Designing a Nanobody Against a NIL Domain-Containing Protein

The surface covered by the nanobody in this study is made of helical stretches and neighboring loops of a NIL domain-containing protein, and it mixes acidic, polar and aromatic side chains. Nothing here is measured: the structures are computed, and the effect of each mutation is inferred from how favorably the predicted interface is rated.

Target sequence: MVLNIVKNNQEVSDIAGCVKEVFGNSDVSVKKDYGISVDIAVIGENGLHSLEGLKELESYFNDYDIRIW

Starting nanobody: EVQLLESGGGLVQAGDSLRLSCAASGRTSSIKIMGWFRQAPGKEREFVAAIGLRSGTTYYADSVKGRFTISRDNAKNTVYLQMNSLKPEDTAIYYCAALLSPPYSKFRNPDGLDYWGQGTQVTVSS

Predicted complex (target, then binder):
């Protein structure tokens, strides 16, 4: 799964850290920084746990700042 | 409810090291992020460092990056701030804080934190 997250003046390392709090360190990596947004790969999740994780992730960021590829 | 107890503050000379501790008690399993803020006389409370308790990811203010290290001991519900190469500018009351409520990305903003310790004084003389 690849997440695109709008940075909103946050550092990429902060954004990736929040994703790691949800999905775990070993499953999360920064793929590409576009300037205003960043792609973050989340690896090894099954479908049900991915949906629960995405709902939790909405607690970290503003509602429309997250896209799934 | 969460209670935070800081320790380890004191008077040191420029270039010295100091280690702060913050022990959490109460409903500690609900804590997502713990961190340190500081407030110098006449200034606003500012972010120093934070650690995600699930992931262990660390975050630092630019002014302390490379000098300070935050760490955790989940078995003791305690976070530590190792402060090396201390400068007079580091003189402040250091507060431990805990974040339990969303949005959790607000951990750098003091207005977003849910619980605070009483603070420990760090004084760095030249």
């Amino acid at each position: 799964m690849v997440l695109n997250i709008v940075k909103n003046n946050q550092e990429v390392s902060d954004i990736a850290g929040c994703v790691k709090e949800v999905f775990g360190n070993s499953d999360v990596s920064v793929k590409k920084d576009y300037g205003i947004s960043v792609d973050i790969a989340v690896i090894g999740e099954n479908g049900l746990h991915s949906l629960e994780g995405l709902k939790e992730l909405e607690s970290y960021f503003n509602d429309y700042d997250i896209r799934i590829w | 409810e969460v209670q935070l107890l800081e320790s380890g503050g004191g008077l040191v000379q420029a270039g010295d090291s100091l280690r702060l501790s913050c022990a959490a008690s109460g409903r500690t399993s609900s804590i997502k992020i713990m961190g340190w803020f500081r407030q110098a006389p006449g200034k606003e409370r500012e972010f120093v460092a934070a650690i995600g308790l699930r992931s262990g990811t660390t975050y630092y203010a630019d002014s302390v990056k490379g000098r300070f290290t935050i760490s955790r001991d989940n078995a003791k519900n305690t976070v530590y701030l190792q402060m090396n190469s201390l400068k007079p500018e580091d003189t402040a009351i250091y507060y431990c804080a805990a974040l339990l409520s969303p949005p959790y990305s607000k951990f750098r903003n003091p207005d977003g934190l849910d619980y605070w310790g009483q603070g420990t004084q760090v004084t760095v003389s030249s």

Residues are numbered sequentially along each chain, not by an antibody scheme. Every mutation is in the nanobody, and each variant is built on and compared with the best design so far, called the incumbent.

1. G112Y puts a tyrosine in CDR3. The starting design has no reliable placement on the target, so no contacts can be assigned to Gly112. The variant ranks higher and becomes the incumbent. Tyr112 makes no consistent contact with the target, so any benefit is presumably indirect, perhaps a restriction of loop flexibility.

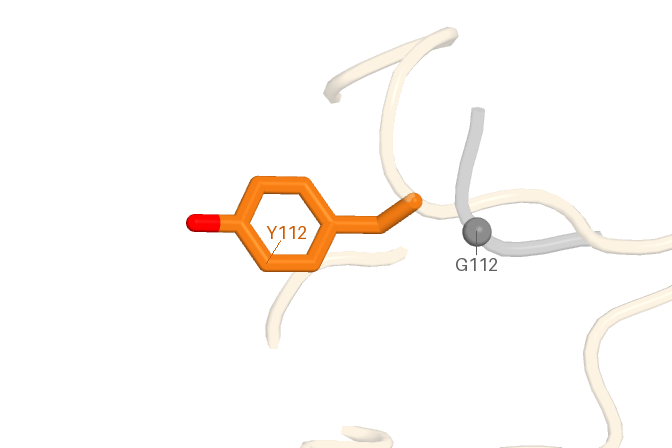
G112Y, with the old side chain in gray and the new in orange; target residues, blue in these close-ups, are too distant to appear here. Each close-up shows one of several predicted models, with close polar atoms joined by dashes; some don't hold up in repeat predictions, and the text doesn't count them.

2. S105D and R108W change two CDR3 residues. Ser105 hydrogen-bonds to target Gln10 and the Tyr60 backbone and rests against Phe61, while Arg108 forms salt bridges with target Glu11 and Asp14. The variant ranks far lower, and its placement becomes uncertain. Both mutations make the loop more negative beside acidic target residues, but their effects cannot be separated here.

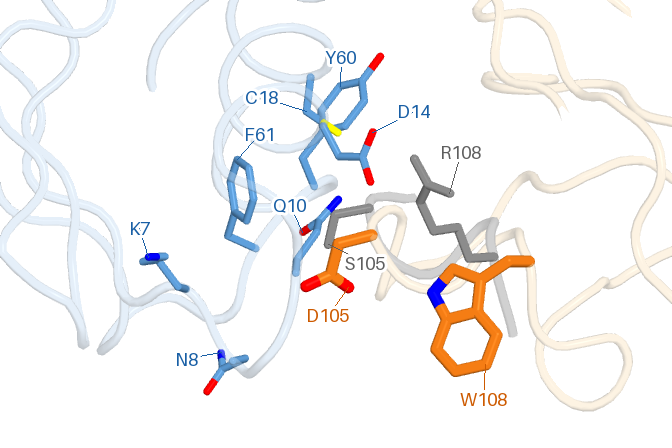
S105D and R108W, with target Gln10, Asp14, Tyr60 and Phe61.

3. Y104A removes a CDR3 ring that lies against target Ser59 and Tyr60, at a position whose backbone also bonds to that of Ser59. By the model, the variant is much less likely to bind, and no dependable complex emerges. Alanine can still make backbone hydrogen bonds, so the missing ring is the probable cause.

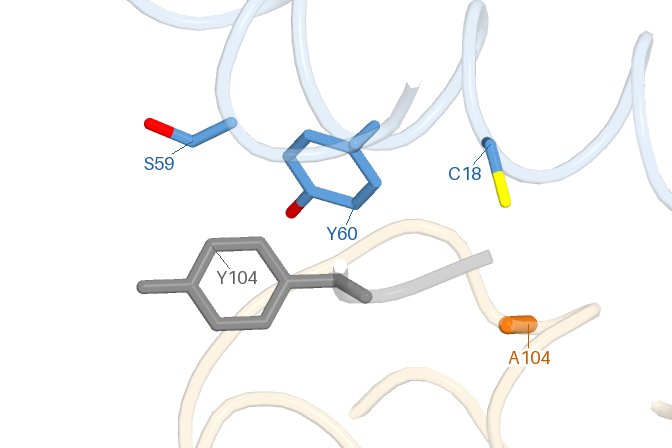
Y104A overlaid on the incumbent's pose, with target Cys18, Ser59 and Tyr60.

4. P103M and R108H replace a CDR3 proline that grazes target Ser59 and Tyr60, and the arginine paired with target Glu11 and Asp14. The variant comes out behind in the prediction, without a trustworthy placement. Histidine is shorter than arginine and mostly neutral, while losing proline may loosen the loop; either could be responsible.

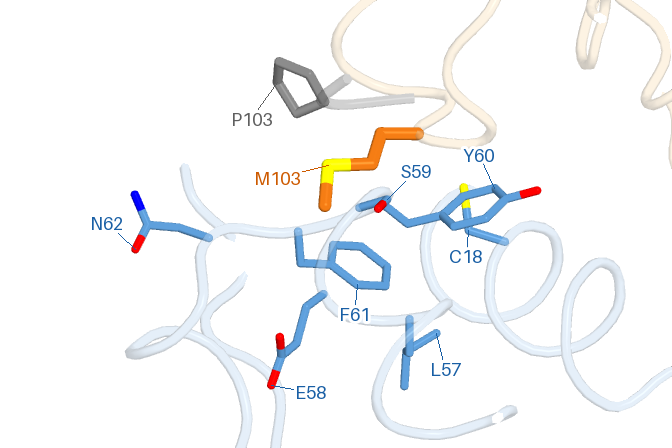
P103M overlaid on the incumbent's pose, with target Ser59, Tyr60 and Phe61.

5. S105W puts the largest side chain where serine sits among target Gln10, Tyr60 and Phe61. The mutation is computed to be strongly unfavorable. The model no longer settles on a complex, which suggests too little room for an indole ring.

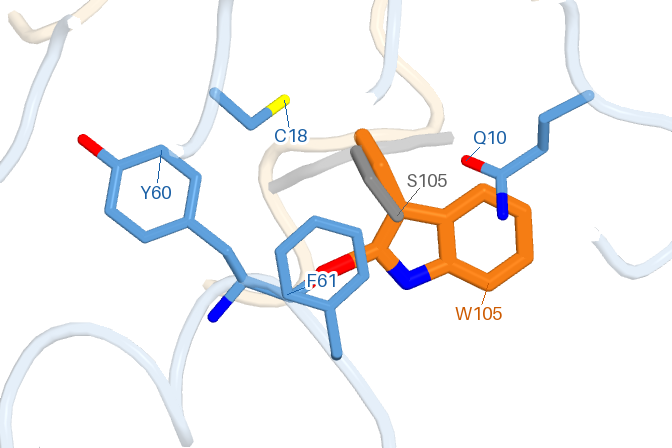
S105W, with target Gln10, Cys18, Tyr60 and Phe61.

6. R108E reverses the charge of the residue that bridges to target Glu11 and Asp14. This variant falls far behind in the prediction and has no well-defined position on the target. Attraction to two carboxylates probably becomes repulsion, consistent with the setbacks in both earlier variants lacking Arg108.

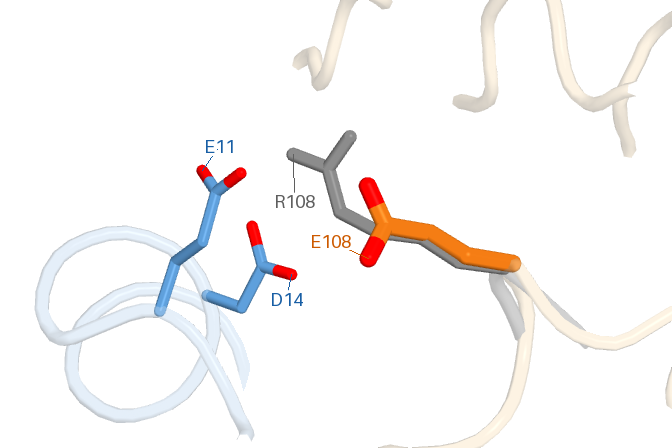
R108E overlaid on the incumbent's pose, with target Glu11 and Asp14.

7. Y59I alters CDR2, where Tyr59 lies against target Asp14 and Gly17. The variant ranks much lower and cannot be placed with confidence. Glycine leaves a flat patch on a helix, which a ring plausibly covers better than a short, branched side chain.

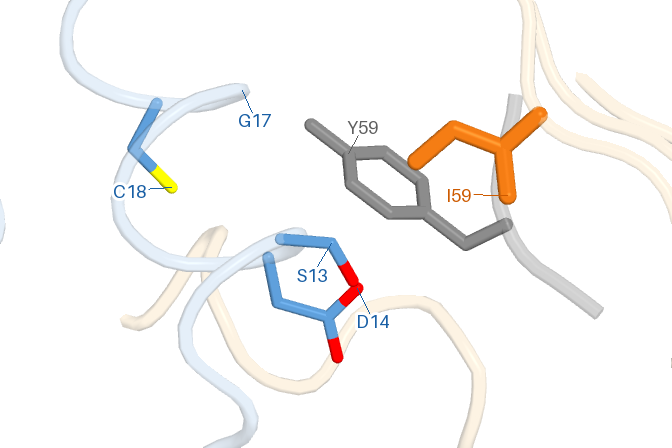
Y59I, with target Ser13, Asp14, Gly17 and Cys18.

8. Y59K offers a positive charge in place of the same ring, next to target Asp14 and Gly17. The model finds binding far less likely, and the placement is again uncertain. With both isoleucine and lysine tested, tyrosine's shape and perhaps its hydroxyl seem to matter more than hydrophobicity or complementary charge alone.

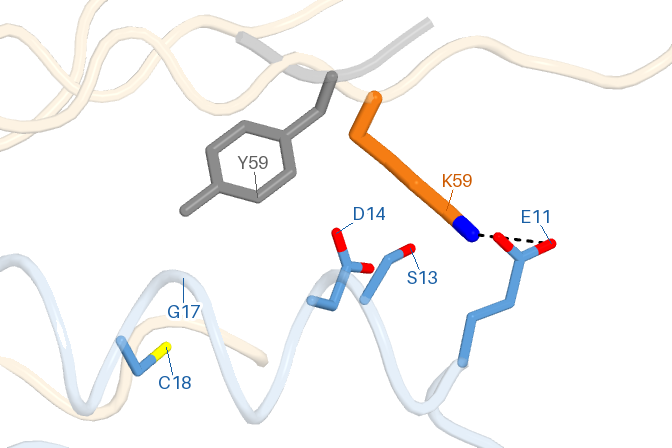
Y59K, with target Glu11, Asp14, Gly17 and Cys18.

9. S105D now appears alone, replacing the hydroxyl that bonds to target Gln10 and the Tyr60 backbone. It is computed to be highly unfavorable and yields no reliable complex, so it could by itself account for variant 2. Aspartate cannot donate serine's hydrogen bond, and its charge is probably costly to bury beside target Phe61.

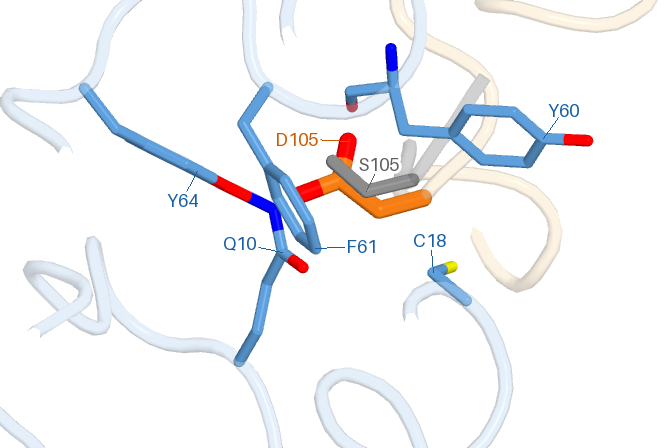
S105D, with target Gln10, Tyr60, Phe61 and Tyr64.

10. K106R and L113Y both lie in CDR3. Lys106 only brushes target Asn8 and Gln10, and Leu113 has no regular partner on the target. The pair comes out ahead in the prediction, and both join the incumbent. Arg106 hydrogen-bonds to the target's Asn8 backbone and lies against Gln10, whereas Tyr113 stays clear of the interface. Either the new contacts or an indirect effect on the loop could supply the gain.

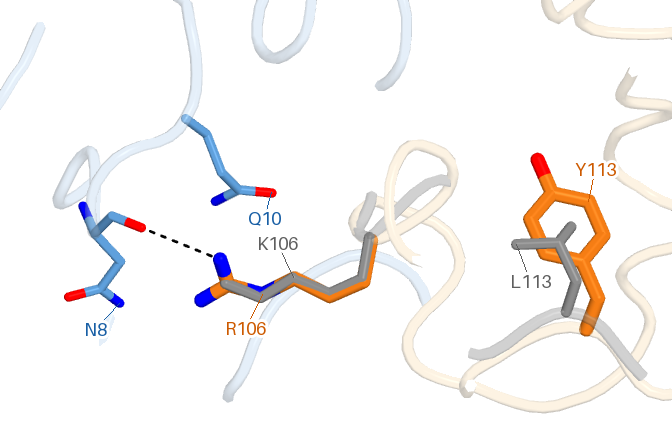
K106R and L113Y, with target Asn8 and Gln10.

11. T57R lengthens a CDR2 residue in faint contact with target Gly17, Lys20 and Glu21, and Y104N removes the ring covering target Ser59 and Tyr60. The variant ranks far below the incumbent, with no dependable placement. Loss of the ring could suffice, as in variant 3, so little can be concluded about Arg57.

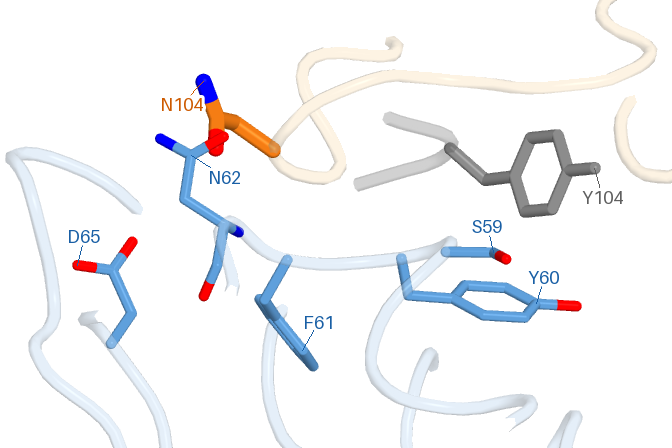
Y104N overlaid on the incumbent's pose, with target Ser59, Tyr60 and Phe61.

12. G52F adds a ring at a CDR2 glycine that scarcely reaches target Glu21. By the model this variant is more likely to bind, and it becomes the incumbent. Phe52 presses against Glu21, although nanobody Arg54 loses some contacts with Glu21 and a bond to the target's Val22 backbone. The added packing apparently outweighs those losses.

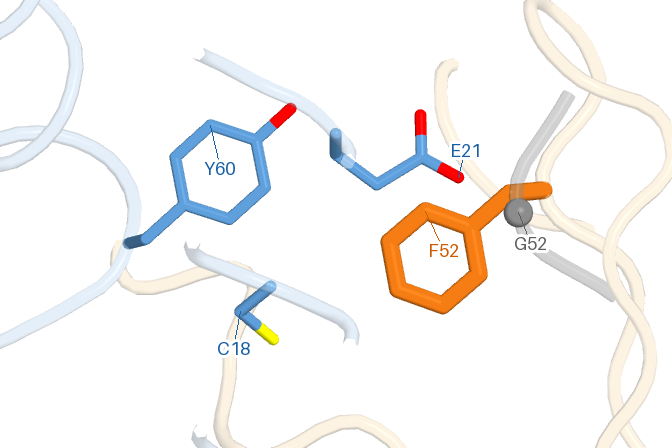
G52F, with target Cys18, Glu21 and Tyr60.

13. F107R exchanges a CDR3 ring resting on target Asp14 for a cation. The mutation is computed to be very unfavorable. Arg107 does form a salt bridge with Asp14 and a bond to its backbone, but among other shifts, nanobody Tyr59 loses Asp14 and Arg108 loses target Glu11. The ring may organize its neighbors in a way that a new ion pair cannot replace.

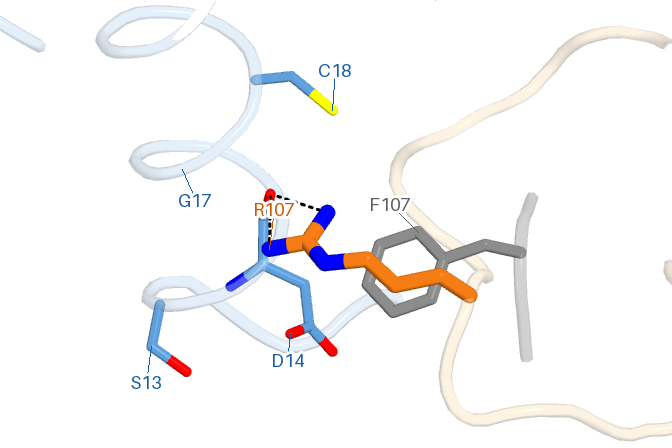
F107R, with target Ser13, Asp14, Gly17 and Cys18.

14. S55N enlarges a CDR2 serine that hydrogen-bonds to target Glu21. The variant ranks lower. Asn55 lies against Glu21 and bonds to its backbone instead, while nanobody Arg54 loses its own bond to that backbone and Phe52 gains contact with target Tyr60. With Phe52 present, asparagine seems merely to trade one bond for another.

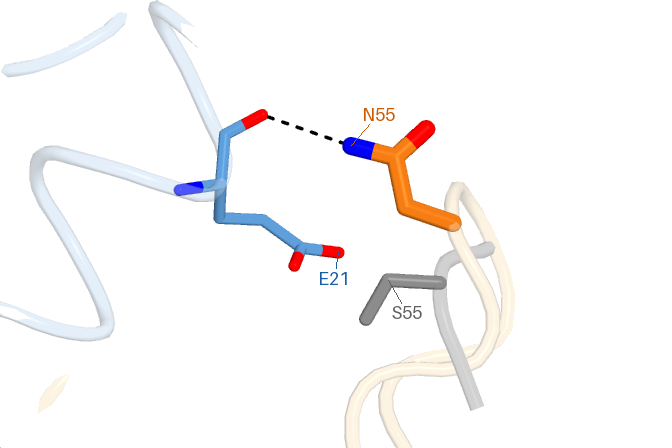
S55N, with target Glu21.

15. F52G removes the ring lying on target Glu21, and G56M adds a side chain at a CDR2 position with no lasting target contact. The result comes out behind in the prediction. Gly52 and Met56 hardly reach Glu21, although the backbones of nanobody Arg54 and Ser55 gain bonds to it. Undoing variant 12 may explain the decline, leaving methionine's own effect unclear.

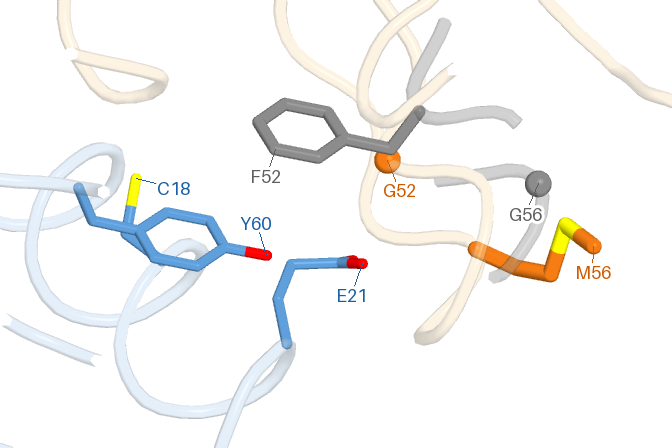
F52G and G56M, with target Cys18, Glu21 and Tyr60.

16. F52L shrinks the side chain against target Glu21, and S105R replaces the serine held by target Gln10, Tyr60 and Phe61. The model judges this variant much less likely to bind. Leu52 contacts target Gly17 and Glu21, while Arg105 reaches the backbone of target Val6 and Lys7 but loses the bonds to Gln10 and Tyr60. Crowding at position 105 would fit variant 5, though leucine may contribute.

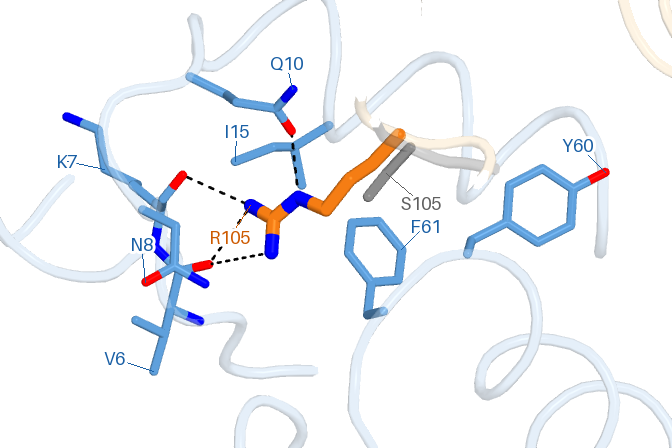
S105R, with target Val6, Lys7, Gln10, Tyr60 and Phe61.

17. F52G and S55N together change two residues that meet target Glu21, one by packing and one by a hydrogen bond. The variant ranks higher, and both mutations pass into the incumbent. Gly52 barely reaches the target, but the backbones of nanobody residues 53 to 55 now bond to Glu21, and Asn55 also contacts the target's Glu21 backbone and Gly24. Nanobody Lys32 takes over a salt bridge with target Glu56 from Arg54. Each mutation alone is computed to be unfavorable (variant 14, and variant 12 in reverse), so removing the ring probably lets the asparagine-bearing loop close around the carboxylate.

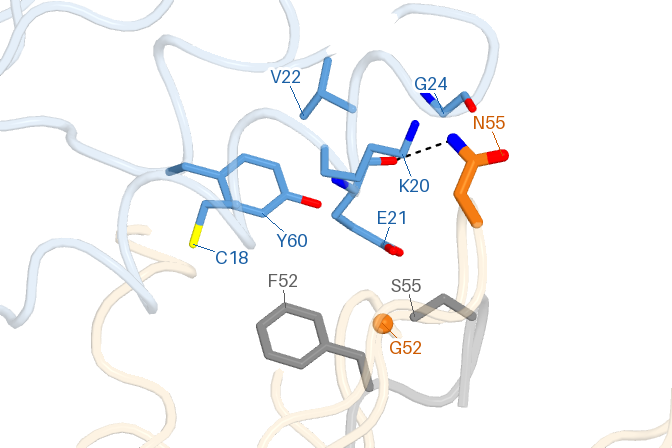
F52G and S55N, with target Lys20, Glu21, Val22 and Gly24.

18. L53F changes a CDR2 residue whose backbone bonds to target Glu21, and S105A removes the hydroxyl that engages target Gln10 and Tyr60. The variant ranks about level with the incumbent, which is retained. Phe53 keeps the backbone bond, and Ala105 preserves the backbone pairing with Tyr60 while fitting against Tyr60 and Phe61. Unless the two mutations offset each other, being small and uncharged matters more at position 105 than having a hydroxyl.

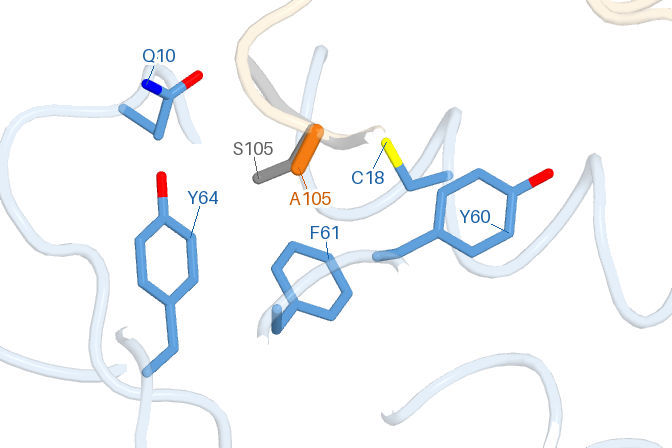
S105A, with target Gln10, Tyr60, Phe61 and Tyr64.

19. R106F replaces the arginine that bonds to the target's Asn8 backbone and lies along Gln10. The prediction is essentially unchanged, and the incumbent stays. Phe106 rests against target Asn8, Gln10 and Asn62, so packing can apparently stand in for the hydrogen bond and charge.

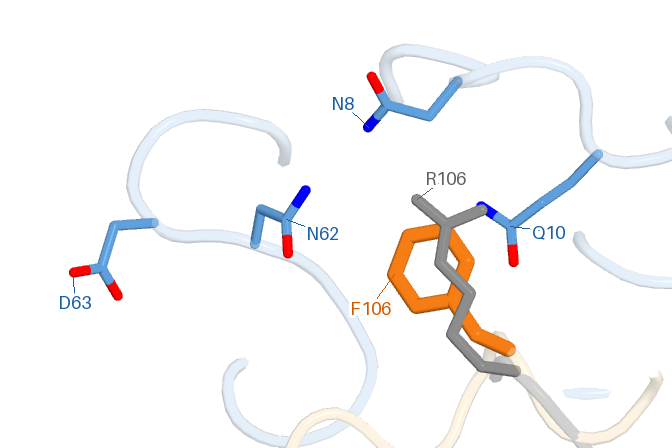
R106F, with target Asn8, Gln10, Asn62 and Asp63.

The best design overall is variant 17, which carries S55N, K106R, G112Y and L113Y. It ranks far above the starting nanobody, and its interface is predicted with confidence.

Final nanobody: EVQLLESGGGLVQAGDSLRLSCAASGRTSSIKIMGWFRQAPGKEREFVAAIGLRNGTTYYADSVKGRFTISRDNAKNTVYLQMNSLKPEDTAIYYCAALLSPPYSRFRNPDYYDYWGQGTQVTVSS

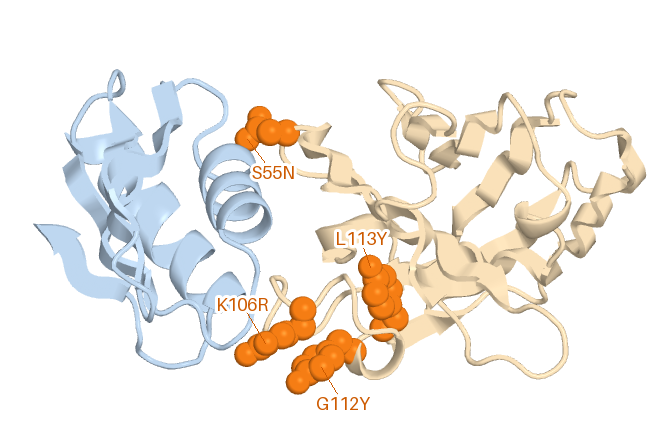
The whole final complex, with the target in pale blue, the nanobody in pale orange and side chains that differ from the start as orange spheres.

For this target, the predictions favor a CDR2 that surrounds Glu21 with hydrogen bonds, many from the backbone of nanobody residues 53 to 57. Asn55 suits this arrangement when paired with Gly52, but not with Phe52. At the edge, nanobody Lys32 and Arg54 pair with target Glu56 and Glu52. Around target Asp14 and Gly17, the model prefers rings at nanobody positions 59 and 107 and a positive charge at 108. The target's Ser59 to Phe61 segment calls for backbone pairing with CDR3, a tyrosine at 104 and a small, neutral residue at 105. Position 106 accepts arginine or phenylalanine, and the tyrosines at 112 and 113 accompany predicted gains without steady contact with the target.

The predictions argue against bulk or charge at 105, an acid at 108, and removal of the rings at 59, 104 or 107. Even beside the target's acidic Asp14, trading a ring for a positive charge is computed to be a large loss.